# Interface mutations in a minibinder designed against CymR

CymR is a bacterial helix-turn-helix transcriptional regulator. The site considered here comprised its N-terminus, parts of two helices and an adjoining loop, and presented a mixture of charged and nonpolar side chains.

Target sequence: MTVIFSKKCEYGMQAVLYLAANNKDTTKSSDQISRALKIPKEFISKILQSLRNSGLIFSTKGKSGGFGLAKDPSQIKLIDIVQAIDGLEMFNSCVLGFPECSPDTPCPVHDSWGALRTKAFEMLSTETLDQLKDKTLTKIKTLQQE

Starting design, a helical minibinder of 84 residues: SRRGREALRDYQAAVRTFRRQGKSREEALFEALILFLIFRGDSPELRRRAERLGAEPTPENQEILRRLLAEFFRRHGLPPSSAN

Predicted starting complex, target first:
């Protein structure tokens, strides 16, 4: 686990990137997503529900149903996925776990960690799925060959 | 119980999925255990705790995770050994 991303959020990012990289006219079933990303179907289904509830993906019913992006990949930022899965509280929390860590009552690493956290937040807020397309396609093709 | 049996089936299905991916039995059981508690734990506190423990799988944290899974199954009417 990283300091920024939960396991749920990691899976959510992979799912959205997969849907963006496979932007054909058809939807993808939870079973297709599960096999492509090597994430158990039982767990990916809950992630997809969270992403749908946030408006990042849509679902269709029926035996040919599935999931697709609700927005153009150029309009989806990495921070949107983090917000949909975990919320944004992690960017305001003390890295050492102290309550009420602030500039007025800082922990020993407050200023240094604050700078790193701010930079991470900025990167997640500016990067879109479209900008990451080539690296995403390469990584997903590697996973699918195993 | 019905809920307990459904939970066990989902856990076992996840183990089989990881085994098909080439993971050893021990790896598949442990990865399924971590994900099961993160996604299906009875409370937000349990799920967050499983997240933290799974991120650093020391032998001590692994044992805590196994106890949490056994307790989950016990509360739902299954023997603790159902996690094996």
């Amino acid at each position: 686990m990283t300091v920024i991303f939960s396991k749920k959020c990691e899976y959510g990012m992979q799912a959205v990137l997969y849907l963006a990289a496979n932007n054909k006219d058809t939807t993808k079933s939870s079973d297709q997503i599960s096999r492509a990303l090597k994430i158990p179907k039982e767990f990916i289904s809950k992630i997809l529900q969270s992403l749908r509830n946030s408006g990042l993906i849509f679902s269709t019913k029926g035996k040919s149903g599935g999931f697709g992006l609700a927005k153009d990949p150029s309009q989806i930022k990495l921070i949107d996925i983090v917000q949909a899965i975990d919320g944004l509280e992690m960017f305001n929390s003390c890295v050492l776990g102290f309550p009420e860590c602030s500039p007025d009552t800082p922990c020993p690493v407050h200023d240094s960690w604050g700078a790193l956290r701010t930079k991470a937040f900025e990167m997640l807020s500016t990067e879109t799925l479209d900008q990451l397309k080539d690296k995403t396609l390469t990584k997903i093709k590697t996973l699918q060959q195993e | 119980s019905r809920r307990g049996r459904e939970a066990l089936r989902d856990y076992q299905a996840a183990v089989r999925t990881f085994r098909r991916q080439g993971k050893s039995r021990e790896e598949a059981l442990f990865e399924a255990l971590i994900l099961f508690l993160i996604f299906r734990g009875d409370s937000p506190e349990l799920r967050r705790r499983a997240e933290r423990l799974g991120a650093e799988p020391t032998p001590e944290n692994q044992e805590i995770l196994r106890r949490l899974l056994a307790e989950f199954f016990r509360r739902h009417g299954l023997p603790p050994s159902s996690a094996n």

Nothing was measured in the laboratory: all structures were predicted, and the effect of each mutation was computed from them. Each mutant was made from, and compared with, the best design so far.

## Binder helices 1 and 2

The mutant F18I, in helix 1, was predicted to bind worse than the starting design and was set aside. It replaced an aromatic ring with a smaller, branched side chain. Neither design could be placed reliably on CymR, so contacts did not explain the difference.

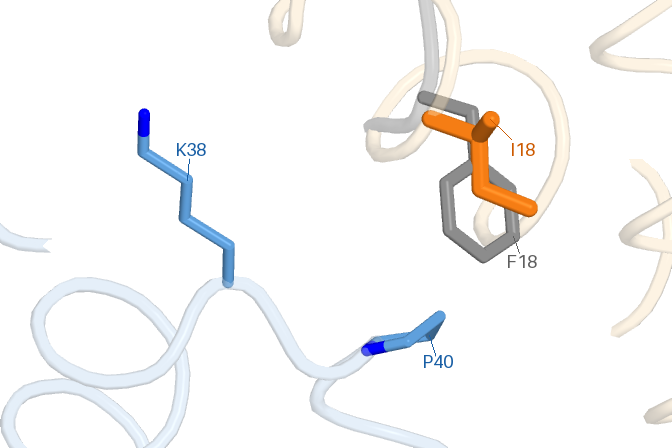
F18I near target K38 and P40, with the old side chain in gray, the new one in orange and target residues in blue. Dashes in these pictures mark polar contacts in a single prediction; the discussion ignores those that don't recur across predictions.

With I38V, in helix 2, computed binding stayed about the same, and the starting design was retained. Valine kept the branching of isoleucine with one carbon fewer. The binder's position on the target was uncertain both before and after the change.

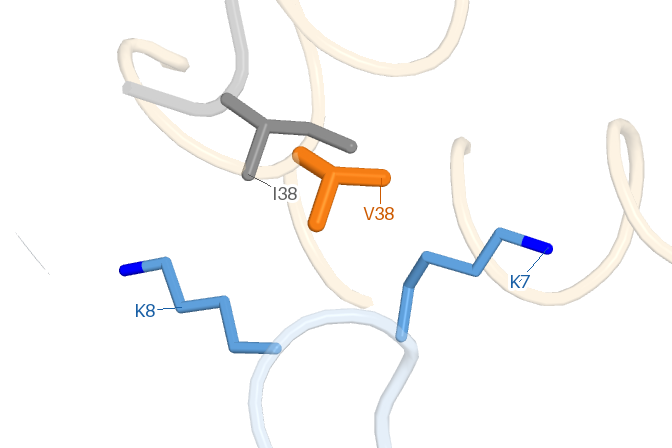
I38V shown with target K7 and K8.

The double mutation Q21Y/F39I was computed to be unfavorable and was not kept. It added an aromatic ring to helix 1 and removed one from helix 2. With no dependable model of either complex, and with both changes made together, the loss could not be assigned to either position.

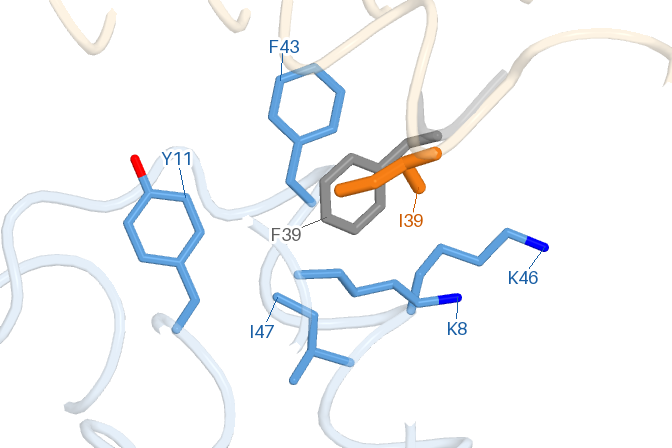
F39I shown with target K8, Y11, F43, K46 and I47.

F36A, in helix 2, was predicted to strengthen binding greatly, and this mutant became the best design so far. The binder now took up a well-defined position, in which its A36 only grazed target F43. So slight a contact was unlikely to supply the gain directly. More plausibly, the bulky phenylalanine had obstructed the approach of target F43, and alanine left room for the surfaces to meet.

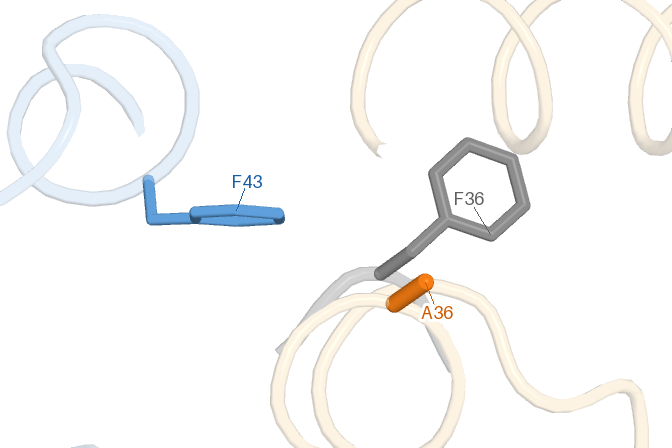
F36A beside target F43.

## The surface around target K7, K8 and F43

Computed binding fell sharply with F39W/E51T, which was discarded. Binder F39 had rested against target K8, Y11, F43, K46 and I47, while E51, in helix 3, had touched target S6 and hydrogen-bonded to the backbone of K7. The mutant had no reliable placement. Tryptophan may have been too large, or threonine a poor partner for that backbone, but the two effects were not separated.

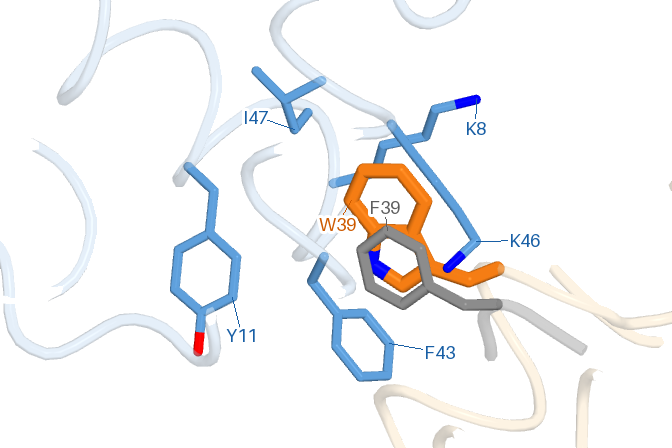
F39W among target K8, Y11, F43, K46 and I47.

On the F36A background, I38V was predicted to bind better and was carried forward. Binder I38 had contacted target K7 and K8, whereas valine contacted only K8. The shorter side chain may have eased crowding beside target K7. The same mutation had made no difference in the starting design, perhaps because such a small adjustment mattered only once the binder was seated.

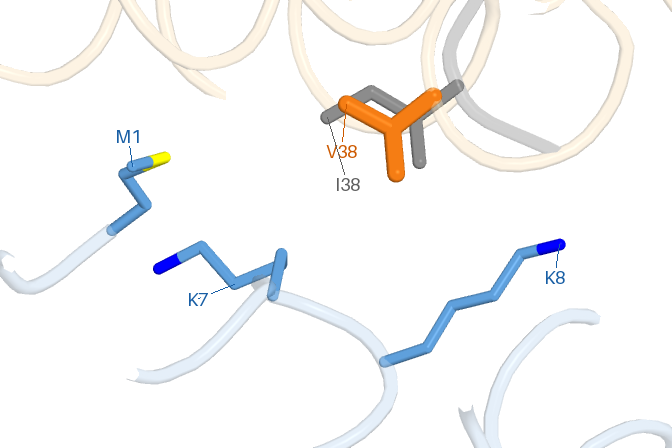
I38V near target M1, K7 and K8.

L35T/F39Q, both in helix 2, was computed to be strongly unfavorable and was dropped. Binder L35 had lain against target K7, Y11, P40 and F43, sharing the target's aromatic patch with binder F39. After the change, the arrangement of the complex became uncertain. Two polar replacements probably covered this nonpolar surface poorly, although the share due to each was unknown.

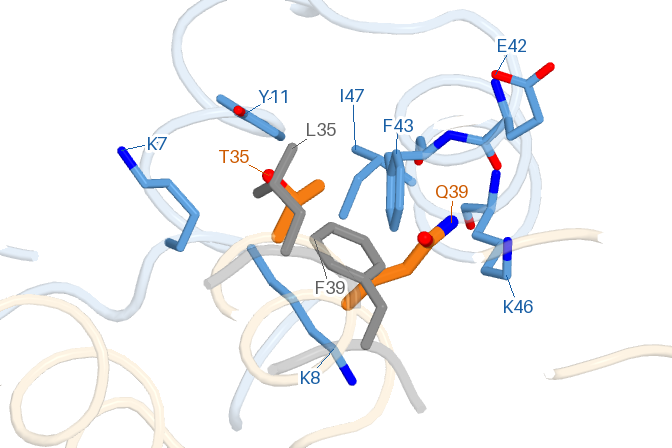
L35T/F39Q laid onto the earlier design's pose, with target K7, K8, Y11, E42, F43, K46 and I47.

The mutation Y11F, in binder helix 1, was predicted to weaken binding greatly and was not adopted. Neither tyrosine nor phenylalanine at this position made a persistent contact with CymR. Elsewhere, binder R40 ceased to lie near the like-charged target K46, which would not ordinarily be harmful. The contacts therefore did not explain the cost of removing the hydroxyl group.

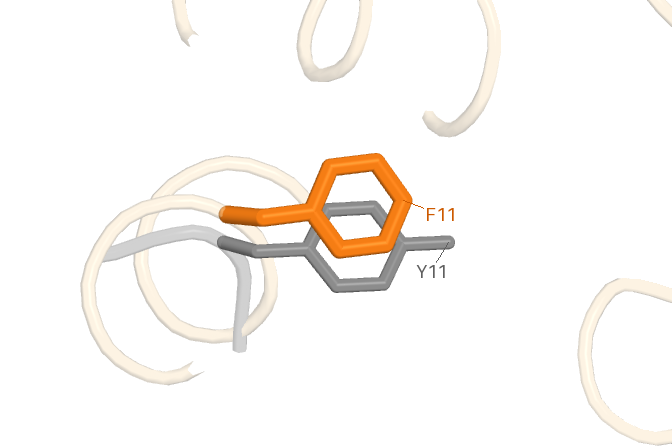
Binder Y11F, with no target residue close enough to be drawn.

## The target's N-terminus and K46

E51D left computed binding essentially unchanged, so the best design so far kept its glutamate. Binder E51 had contacted target M1, S6 and K7. The shorter aspartate gave up the packing against K7 but still touched M1 and S6 and preserved the hydrogen bond to the K7 backbone. Binder R47 also came near the like-charged target K8. Either acidic side chain appeared able to serve here.

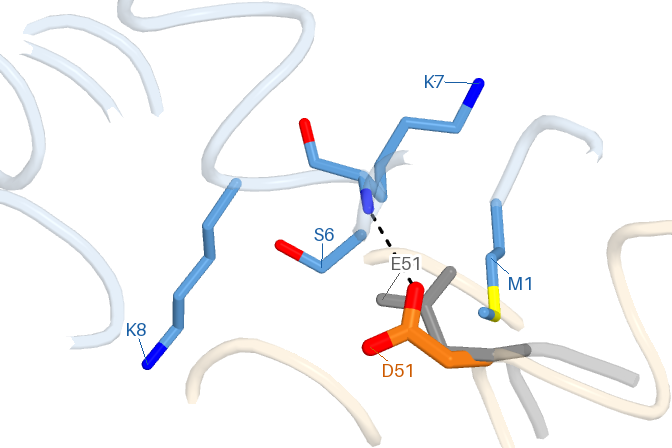
E51D shown with target M1, S6, K7 and K8.

Computed binding went up with R40Y/E51D, and both mutations were carried forward. Binder R40, in helix 2, had held a positive charge near target K46. Tyrosine instead lay against target F43 and K46 and hydrogen-bonded to the lysine. Binder D51 behaved as in the preceding mutant, and R47 again approached target K8. Because E51D alone had been neutral, the gain probably came from R40Y, which exchanged charge repulsion for aromatic packing.

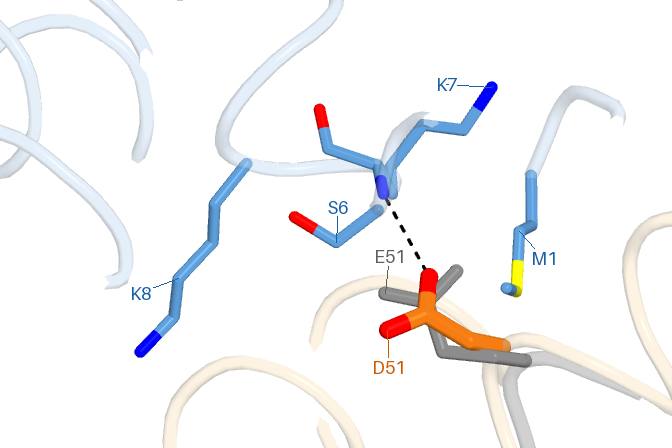
The E51D mutation of R40Y/E51D, with target M1, S6, K7 and K8.

The D51V mutant was predicted to bind far worse, and aspartate was retained. Valine touched only target M1, losing both the contact with S6 and the hydrogen bond to the K7 backbone. Binder Y40 also lost its packing against target F43, and binder R47 no longer lay near target K8. A valine side chain cannot accept a hydrogen bond, so the result suggested that the bond shared by aspartate and glutamate helped to anchor helix 3.

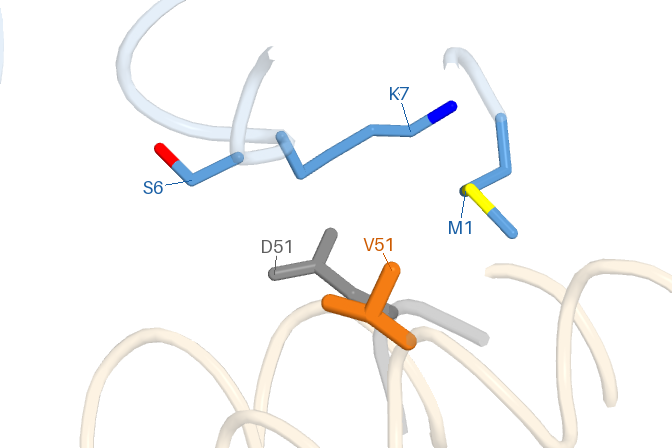
D51V beside target M1, S6 and K7.

Y40F was computed to be roughly neutral, and tyrosine stayed in the design. Phenylalanine preserved the packing against target F43 and K46 but lacked the hydrogen bond to K46. The ring thus seemed more important than its hydroxyl, although a new salt bridge between binder E6 and target K46 may have offset the missing bond.

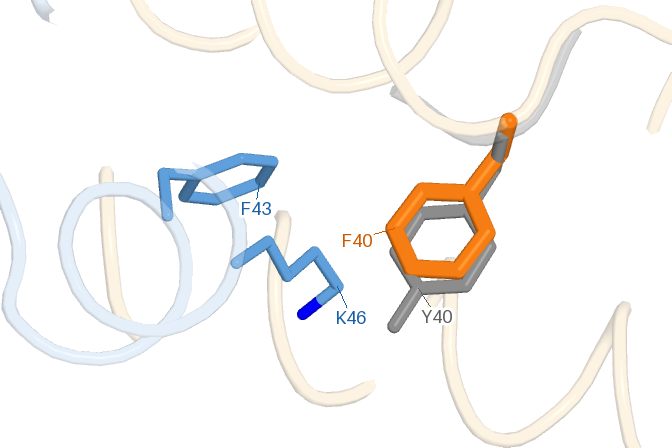
Y40F shown with target F43 and K46.

## The rim and center of the interface

Y11F/I34T had little effect on computed binding and was not taken up. Binder position 11 brushed target F43 with either ring, and the marginal contact of binder I34, in helix 2, with target K7 disappeared with threonine. Y11F alone had been very costly in an earlier design. Either I34T or the intervening R40Y/E51D might have altered its effect, but the contacts did not resolve this.

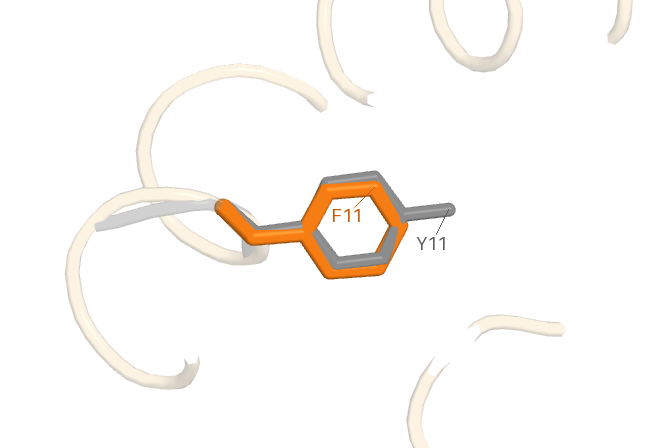
The Y11F mutation of Y11F/I34T, with no target residue near enough to be shown.

F39E was predicted to weaken binding and was rejected. Glutamate formed a salt bridge with target K8 and still touched F43 and K46, but it lost the ring's contacts with target Y11 and I47. The neighboring binder Y40 also stopped packing against target F43 and K46, while binder R47 was no longer close to target K8. Charge pairing apparently did not make up for the lost nonpolar packing, even between lysines.

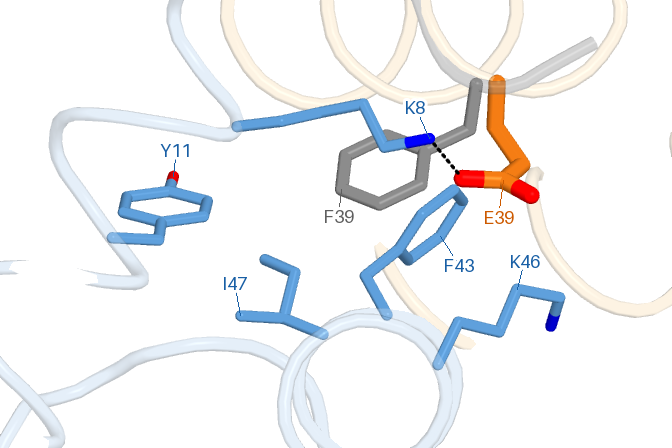
F39E among target K8, Y11, F43, K46 and I47.

With F18W/F39Q, computed binding went down steeply, and neither mutation was kept. Binder W18 maintained the contact of F18 with target P40 and added a hydrogen bond to the K38 backbone. Binder Q39 touched only target F43 and K46, no longer reaching K8, Y11 or I47. Elsewhere, target K7 gained a salt bridge with binder E31 and a contact with binder I34. However, target K46 lost its salt bridge with binder D10 and its hydrogen bond with binder Y40, and binder Q21 lost its bond to the target K38 backbone. Removal of the F39 ring was a plausible cause, given the other mutants at that position, but a cost from W18 could not be excluded.

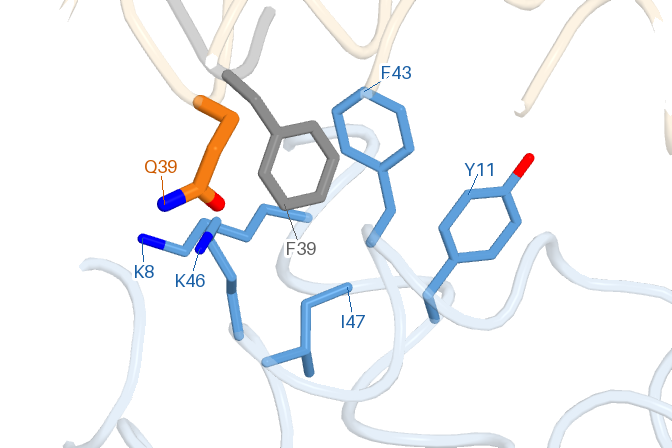
F39Q shown with target K8, Y11, F43, K46 and I47.

The Q21S mutant was predicted to bind about as well as the best design so far and did not replace it. Serine, in helix 1, still touched target K38 but lacked glutamine's hydrogen bond to that residue's backbone. The bond may have contributed little, or a new salt bridge between binder E31 and target K7 may have balanced its loss.

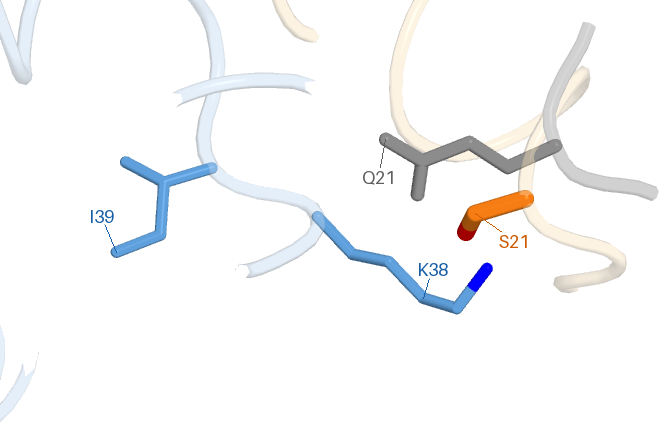
Q21S beside target K38 and I39.

## The interface as a whole

The best design overall carried F36A/I38V/R40Y/E51D. It was predicted to bind far better than the starting design, and its interface was modelled with confidence.

Final sequence: SRRGREALRDYQAAVRTFRRQGKSREEALFEALILALVFYGDSPELRRRADRLGAEPTPENQEILRRLLAEFFRRHGLPPSSAN

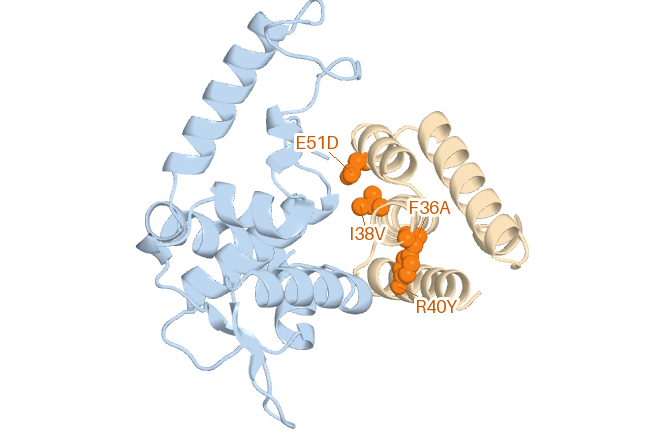
The final complex, with CymR in pale blue, the binder in pale orange and the side chains of F36A/I38V/R40Y/E51D as orange spheres.

The predictions favored a nonpolar center on binder helix 2, with L35 and F39 covering target Y11 and F43. Beside these, they favored a small residue at binder position 36, valine over isoleucine at 38 once the binder was seated, and an uncharged aromatic ring at 40, against target F43 and K46. In helix 3, either aspartate or glutamate at position 51 supplied a hydrogen bond to the target K7 backbone. Helix 1 completed the surface: binder D10 paired with target K46, binder A14, T17 and F18 lay against target P40, and position 21 accepted glutamine or serine.

The features to avoid, by the same predictions, were a bulky ring at binder position 36, a positive charge at 40 facing target K46, and a nonpolar side chain such as valine at 51. Every mutant that replaced binder F18, L35 or F39 was computed to be unfavorable, although most carried two mutations, and binder Y11 was safest left as tyrosine. Overall, the models favored treating this lysine-rich site as a packing surface, with nonpolar side chains on its aromatic center and acidic groups at its edges.